Student: A tryptophan sits among the strand residues of this site, with a positively charged stretch of helix nearby. The target is a DUF4189 domain-containing protein from Alphaproteobacteria: MTLLVLLASLYVAPNAWAVGAIAIDDQMGDDEPAYGVAVGEDNKRSAKKAALRYCRQNGGSNCRFIVWFETCGAVAVSKDYYGYGYGRTKAKATADALNMCDSNECNIVSAECE

The starting binder is a nanobody: QVQLQESGGGLVQAGGSLRLSCAASGRTFSDYSMGWFRKAPGKEREFVAAINGDGSKTYYADSVKGRFAFSRDNAKNTVYLQMNSLKPEDTAVYYCVADDDGDVDNYHERSFLYWGQGTQVTVSS

Co-folded model of the target and the binder:
């Protein structure tokens, strides 16, 4: 007689909500800004930490956290200004980042979606 | 995760004073920068004040500088916003905010990870 042990599998649904973040170092002098992007993180804190880590790995020595986002996020910089955006679409995040940066010299550094 | 609970809001006449409190729970409080934002009807949320982790540096919006004083008591995991010489334009919902970086590098609303539910301040003329 085979003793069958039935294990009740408790399925915990994966976190359907992912968090992203963007960090930058826009104090690079004549060099392009360094930046780090995190996506698919479980919470805002882990997203922030990952974005800062990636910014440092990409050459930033004065990285700072700029924005967290649930769907899409973007950061724009110019020589003297920066802006960020977020929203349901990359286009909205990008437009808001450029609008906040508010200079003809602003360029998108990063625009990412979950 | 940090949970933030504001208190001390209410109705006050112009020229009066209120003291807002924000109690924090969760991780080590002294590692956190703290701040206040406010939202008036028909206006965007605006920065009010920030304080670094050990309380050695405070920052104020120009509209409240000299009238508001921001302080923290790390032993009680609480921050206080003393609001003096209140004006009708100070009427808003005031939000306690926190970030787990003890340095204050910028004052944008998405730079602070944690937000309280808000407390109403109404200043009558």
């Amino acid at each position: 007689m085979t003793l069958l042990v039935l294990l009740a599998s408790l399925y915990v649904a994966p976190n359907a909500w992912a968090v992203g973040a963007i960090a930058i170092d826009d104090q690079m002098g004549d060099d392009e800004p360094a930046y780090g992007v995190a996506v698919g993180e479980d919470n805002k804190r882990s997203a922030k930490k990952a974005a800062l880590r990636y910014c440092r790995q990409n050459g930033g020595s004065n990285c700072r956290f700029i924005v967290w986002f649930e769907t899409c996020g973007a950061v724009a910089v110019s020589k003297d200004y920066y802006g960020y955006g977020y929203g349901r679409t990359k286009a909205k995040a990008t437009a808001d980042a450029l609008n906040m940066c508010d200079s003809n010299e602003c360029n998108i550094v990063s625009a990412e979606c979950e | 995760q940090v949970q933030l609970q504001e208190s001390g809001g209410g109705l006050v006449q112009a020229g009066g004073s209120l003291r807002l409190s924000c109690a924090a729970s969760g991780r080590t409080f002294s590692d956190y920068s703290m701040g206040w934002f406010r939202k008036a009807p028909g206006k965007e949320r605006e920065f009010v004040a920030a304080i670094n982790g050990d309380g050695s540096k405070t920052y104020y919006a120009d509209s409240v500088k000299g009238r508001f004083a921001f302080s923290r008591d790390n032993a009680k995991n609480t921050v206080y916003l003393q609001m003096n010489s209140l004006k009708p334009e100070d009427t808003a919902v005031y939000y306690c905010v926190a970030d787990d970086d003890g340095d204050v590098d910028n004052y944008h609303e998405r730079s602070f990870l944690y937000w309280g539910q808000g407390t109403q301040v109404t200043v009558s003329s």

Tutor: Every structure and outcome here is computed, not measured. Numbering runs sequentially along each chain, without an antibody scheme.

Student: The first trial pairs D99N with Y114N in the binder's CDR3 loop. D99 forms a salt bridge with target K48, and Y114 grazes target R45. Is predicted binding weaker?

Tutor: Yes, weaker, with no reliable placement. Losing the negative charge may matter, but the swaps aren't separated.

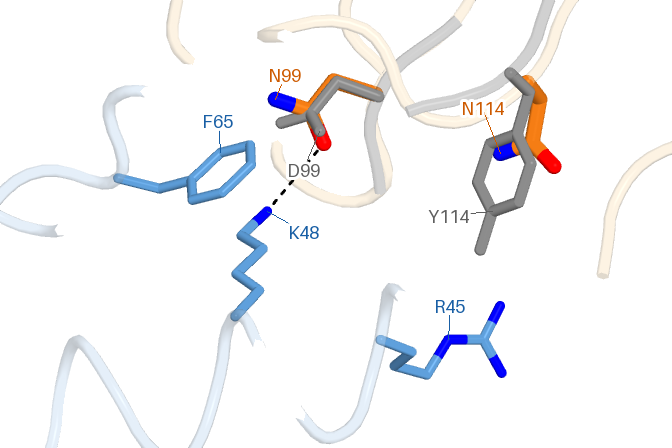
D99N and Y114N near target R45, K48 and F65, with old side chains gray, new ones orange and target residues blue. Only one of the repeated predictions is pictured each time, with dashes for its possible hydrogen bonds; the discussion ignores those that don't recur across predictions.

Student: R110, also in CDR3, rests against target V67, W68, Y84 and Y86 and hydrogen-bonds to W68's backbone. Is the target expected to be held less tightly after R110V?

Tutor: Yes, less tightly, and the pose is uncertain. Valine probably lacks the reach.

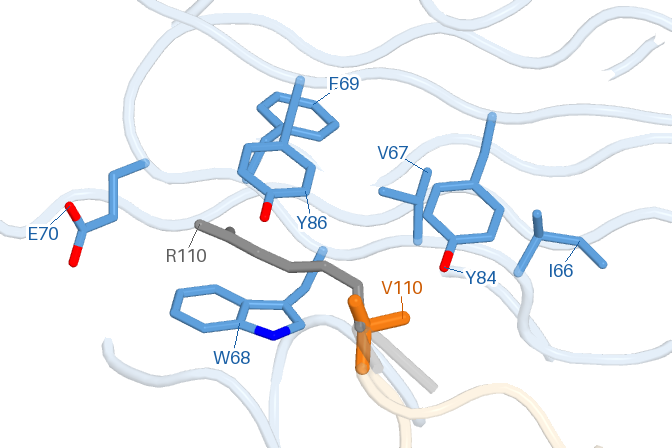
R110V beside target V67, W68, Y84 and Y86.

Student: Does R110E, replacing that same arginine, give better predicted affinity?

Tutor: No, poorer, again without a dependable pose. Reversing the charge may be unsuitable here. The starting design remains the current lead.

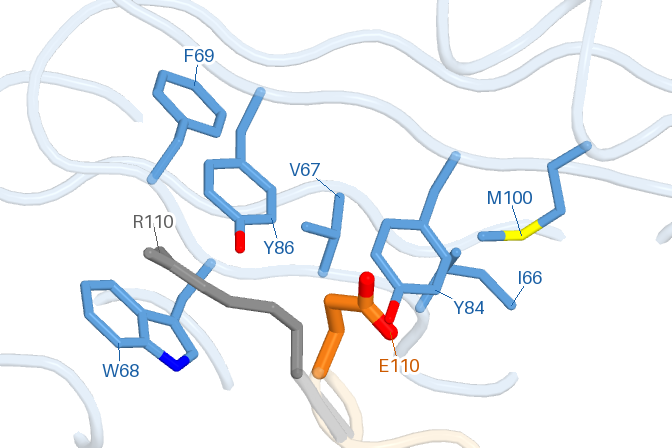
R110E overlaid on the earlier pose, near target W68 and Y86.

Student: Binder R27, in CDR1, lies against target R45, while D105, in CDR3, brushes target R64. What do R27W and D105K together do?

Tutor: Predicted binding strength increases, and both carry forward. W27 makes no lasting contact, while K105 lies against R64 and hydrogen-bonds to it through its own backbone. Some contacts with target Y82 and Y84 go. Relieving repulsion between R27 and R45 may help, but neither swap can be credited alone.

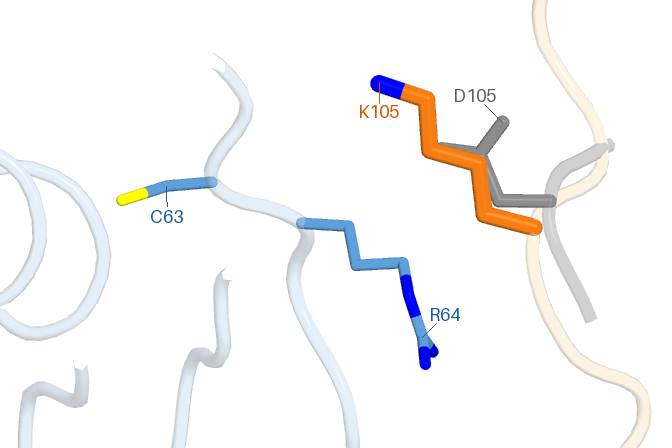
D105K beside target C63 and R64.

Student: In the current lead, R110 touches target V67, W68 and Y86 and forms a salt bridge with target E70. Does R110L weaken predicted binding?

Tutor: Yes, greatly, leaving no trustworthy pose. Leucine offers hydrophobic surface, but presumably can't replace the charge and side-chain hydrogen bonding.

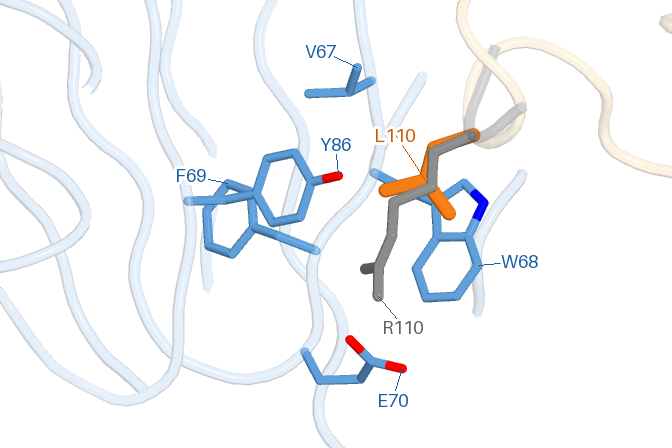
R110L overlaid on the earlier pose, near target W68 and E70.

Student: Binder F112, in CDR3, only skims target W68. Is the modelled hold looser after F112T?

Tutor: Yes, far looser, with placement unresolved. So slight a contact doesn't explain that; perhaps the ring supports the loop's shape.

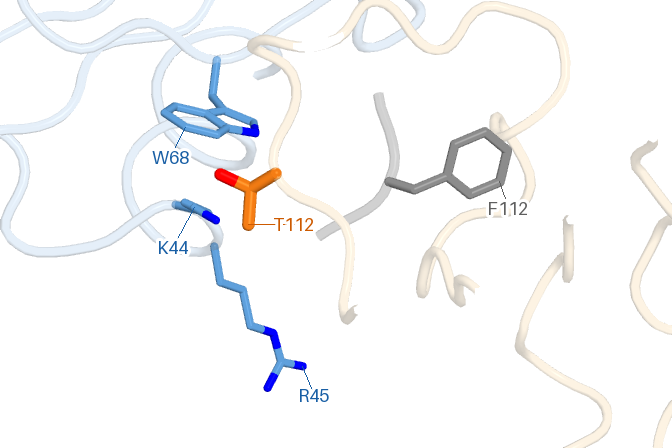
F112T overlaid on the earlier pose, near target K44, R45 and W68.

Student: Binder K105 contacts target R64, and H108, in CDR3, touches target V67 and hydrogen-bonds to Y86. Do K105Q and H108F improve predicted affinity?

Tutor: No, it's about equal, so neither is kept. Q105 still touches R64 without the hydrogen bond, and F108 meets target I66, Y82, Y84 and M100. New contacts here and elsewhere may offset the lost bonds.

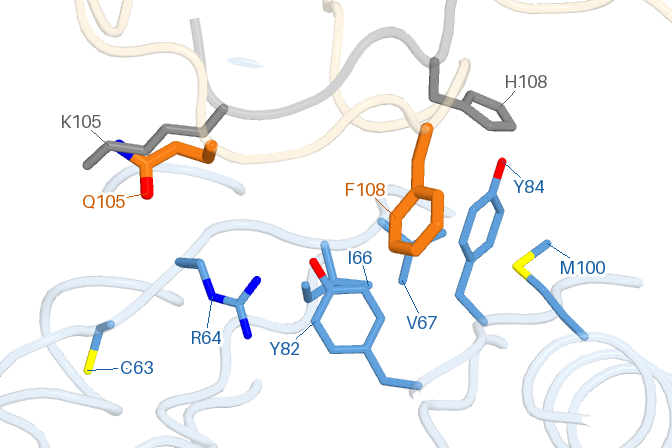
K105Q and H108F among target R64, I66, Y82, Y84 and M100.

Student: What is the impact of R110Y, replacing the arginine that meets target W68 and E70?

Tutor: Computed binding strength drops sharply, and no clear pose emerges. An aromatic ring seems no substitute for a flexible, positively charged side chain.

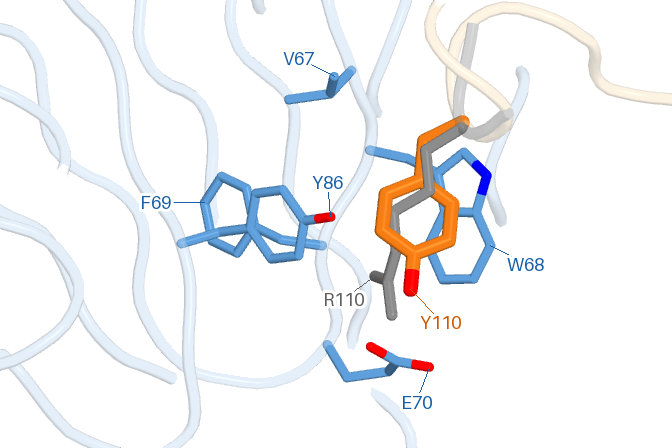
R110Y overlaid on the earlier pose, near target W68 and E70.

Student: Binder D100 forms salt bridges with target R45 and K48, as R110 does with E70. Do D100M and R110S make a weaker binder?

Tutor: Yes, much weaker in the prediction, with an uncertain pose. Both remove a paired charge, so either could be responsible.

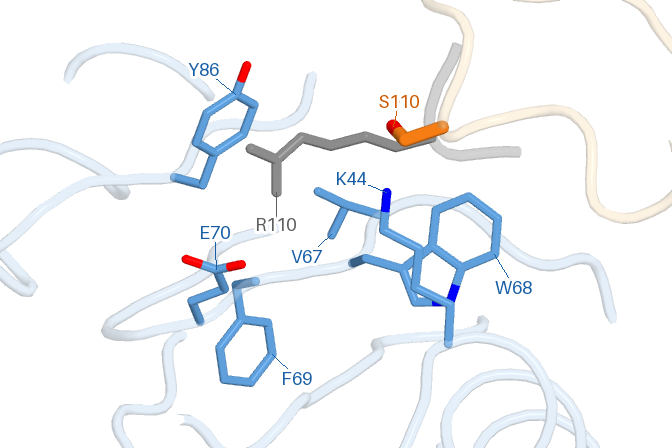
R110S beside target V67, W68, E70 and Y86.

Student: Binder D99 pairs with target K48, which its CDR3 neighbour D101 scarcely reaches. Is the target bound less tightly after D99W and D101W?

Tutor: Yes, far less tightly as modelled, with no settled placement. Lost charge and added bulk are both plausible causes.

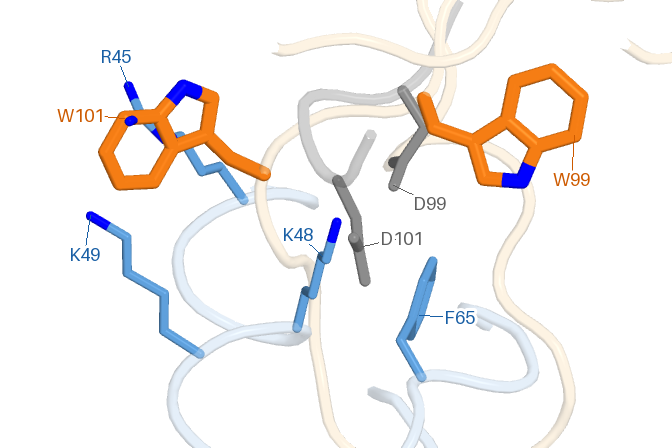
D99W and D101W overlaid on the earlier pose, near target R45 and K48.

Student: Does D100Y alone, replacing the partner of target R45 and K48, give better predicted affinity than the current lead has?

Tutor: No, far poorer, and the pose is unreliable. This suggests the positive helix favors an acid here.

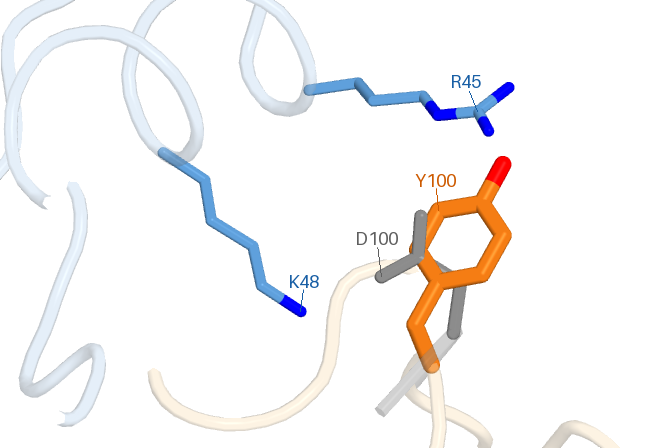
D100Y overlaid on the earlier pose, near target R45 and K48.

Student: And what does D101H do, where the aspartate just grazes target K48?

Tutor: Predicted binding strength falls steeply, without a convincing pose. Direct contacts don't account for it; D101 might supply longer-range attraction or shape the loop.

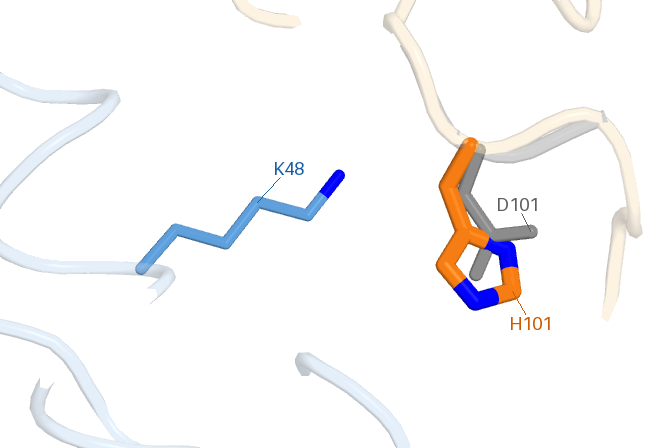
D101H overlaid on the earlier pose, near target K48.

Student: Binder H108 still sits against target V67 and hydrogen-bonds to Y86. Does H108D weaken predicted binding?

Tutor: Not weaker; much stronger, in fact, and this becomes the current lead. D108 keeps those contacts and adds a hydrogen bond to target Y84. A carboxylate accepts hydrogen bonds well from tyrosine hydroxyls, which probably outweighs losing D100's salt bridge to target R45 and an R110 hydrogen bond to W68's backbone.

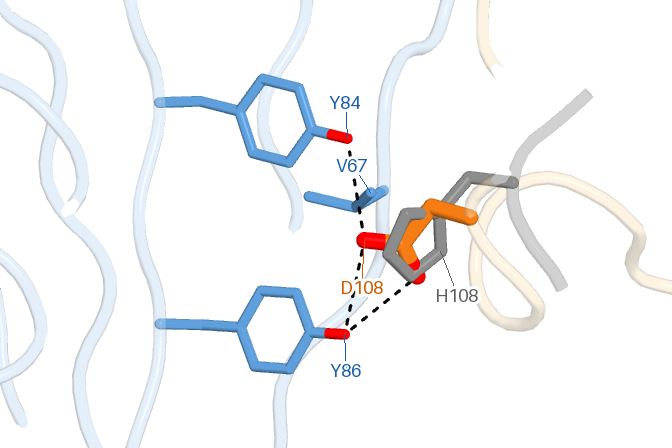
H108D beside target V67, Y84 and Y86.

Student: Binder L113, in CDR3, nestles among target K44, R45, K48 and F65. Is a looser hold expected after L113F?

Tutor: Yes, much looser. F113 loses R45, while binder R110 loses its contact with target V67, its backbone bond with W68 and its salt bridge with E70. The larger ring may push the loop out of position.

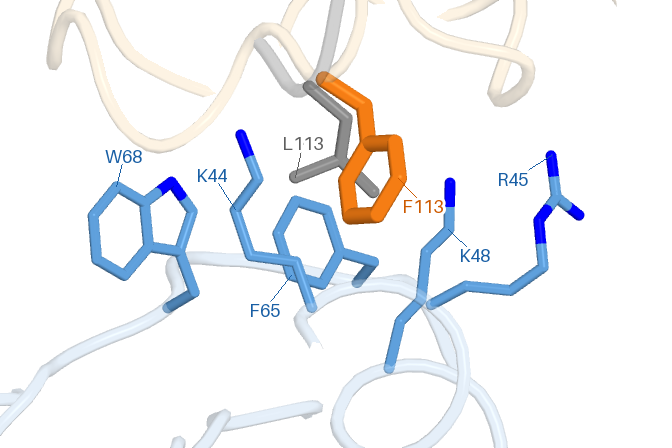
L113F among target K44, R45, K48 and F65.

Student: In the current lead, R110 retains those contacts. Does R110N give better predicted affinity?

Tutor: No, far poorer. The binder shifts, and N110 finds no stable partner. D100 regains target R45, but hydrogen bonds from D108 to target Y84 and S111 to target I66 vanish. The arginine seems to anchor the loop on the strands.

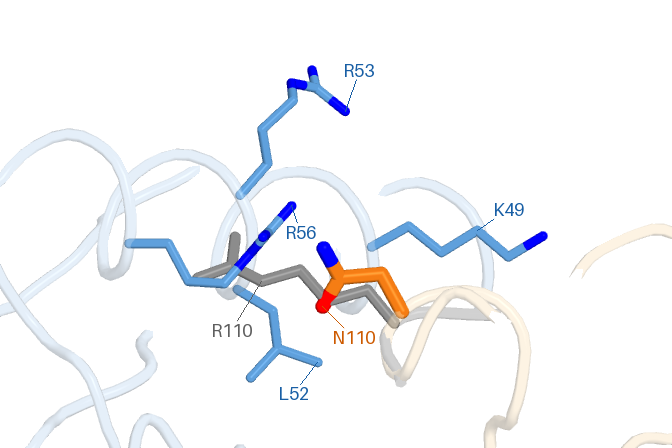
R110N with the old binder overlaid on the new pose, near target K49, L52, R53 and R56.

Student: Binder Y114 makes only glancing contact with target R45. How does Y114F affect binding?

Tutor: Predicted strength increases, and the swap is kept. F114 now rests against R45. Without its hydroxyl, the ring may sit more comfortably along the arginine.

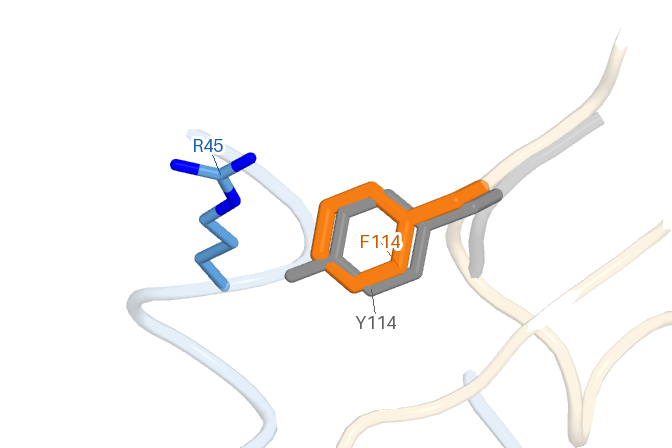
Y114F beside target R45.

Student: Does L113W, replacing the leucine between the target's helix and F65, make a weaker binder?

Tutor: Yes, far weaker by prediction, with no dependable placement. As with phenylalanine, the space is probably too small.

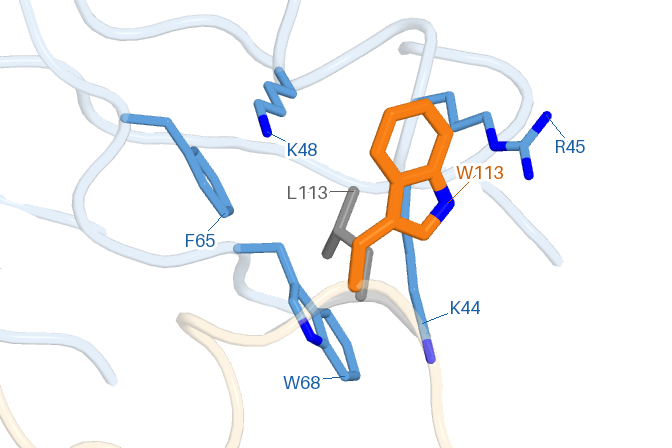
L113W overlaid on the earlier pose, near target K44, R45, K48 and F65.

Student: Binder D108 touches target V67 and hydrogen-bonds to Y84 and Y86. Is the target held less tightly after D108F?

Tutor: Yes, much less tightly as computed. F108 lies against target I66 and Y84, and R110 loses its backbone-to-backbone bond with W68. New polar contacts elsewhere apparently can't make up for the missing bonds to the tyrosines.

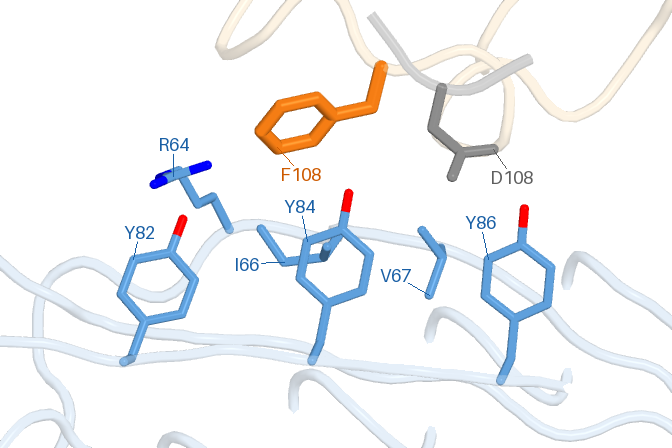
D108F among target I66, V67, Y84 and Y86.

Student: Which design is best overall?

Tutor: The one carrying R27W, D105K, H108D and Y114F: QVQLQESGGGLVQAGGSLRLSCAASGWTFSDYSMGWFRKAPGKEREFVAAINGDGSKTYYADSVKGRFAFSRDNAKNTVYLQMNSLKPEDTAVYYCVADDDGDVKNYDERSFLFWGQGTQVTVSS

It is predicted to bind far better than the start, with moderate confidence in its interface.

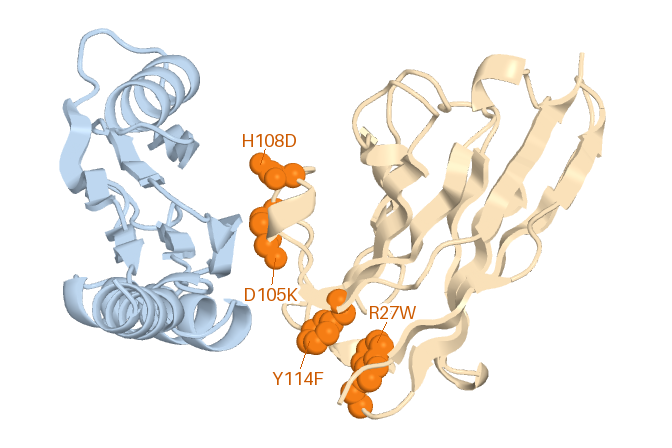
The final complex, with the target pale blue, the binder pale orange and side chains that differ from the start as orange spheres.

Student: So what does this target want from a binder?

Tutor: The predictions favor a CDR3 that spans helix and strands. Facing the helix, they favor acids at binder positions 99 and 100 to pair with target K48, leucine at 113 between the helix and F65, and phenylalanine at 114 against R45. Along the strands, they favor arginine at 110 to reach target W68 and E70, and aspartate at 108 to accept hydrogen bonds from Y84 and Y86. Binder N106 and S111 add hydrogen bonds to target I66's backbone.

They disfavor replacing R110, stripping the loop's acids at 99 to 101, or putting large rings at 113. Light contact doesn't make a residue free to change, either: binder D101 and F112 hardly meet the target, yet the swaps tried there sharply reduce predicted binding.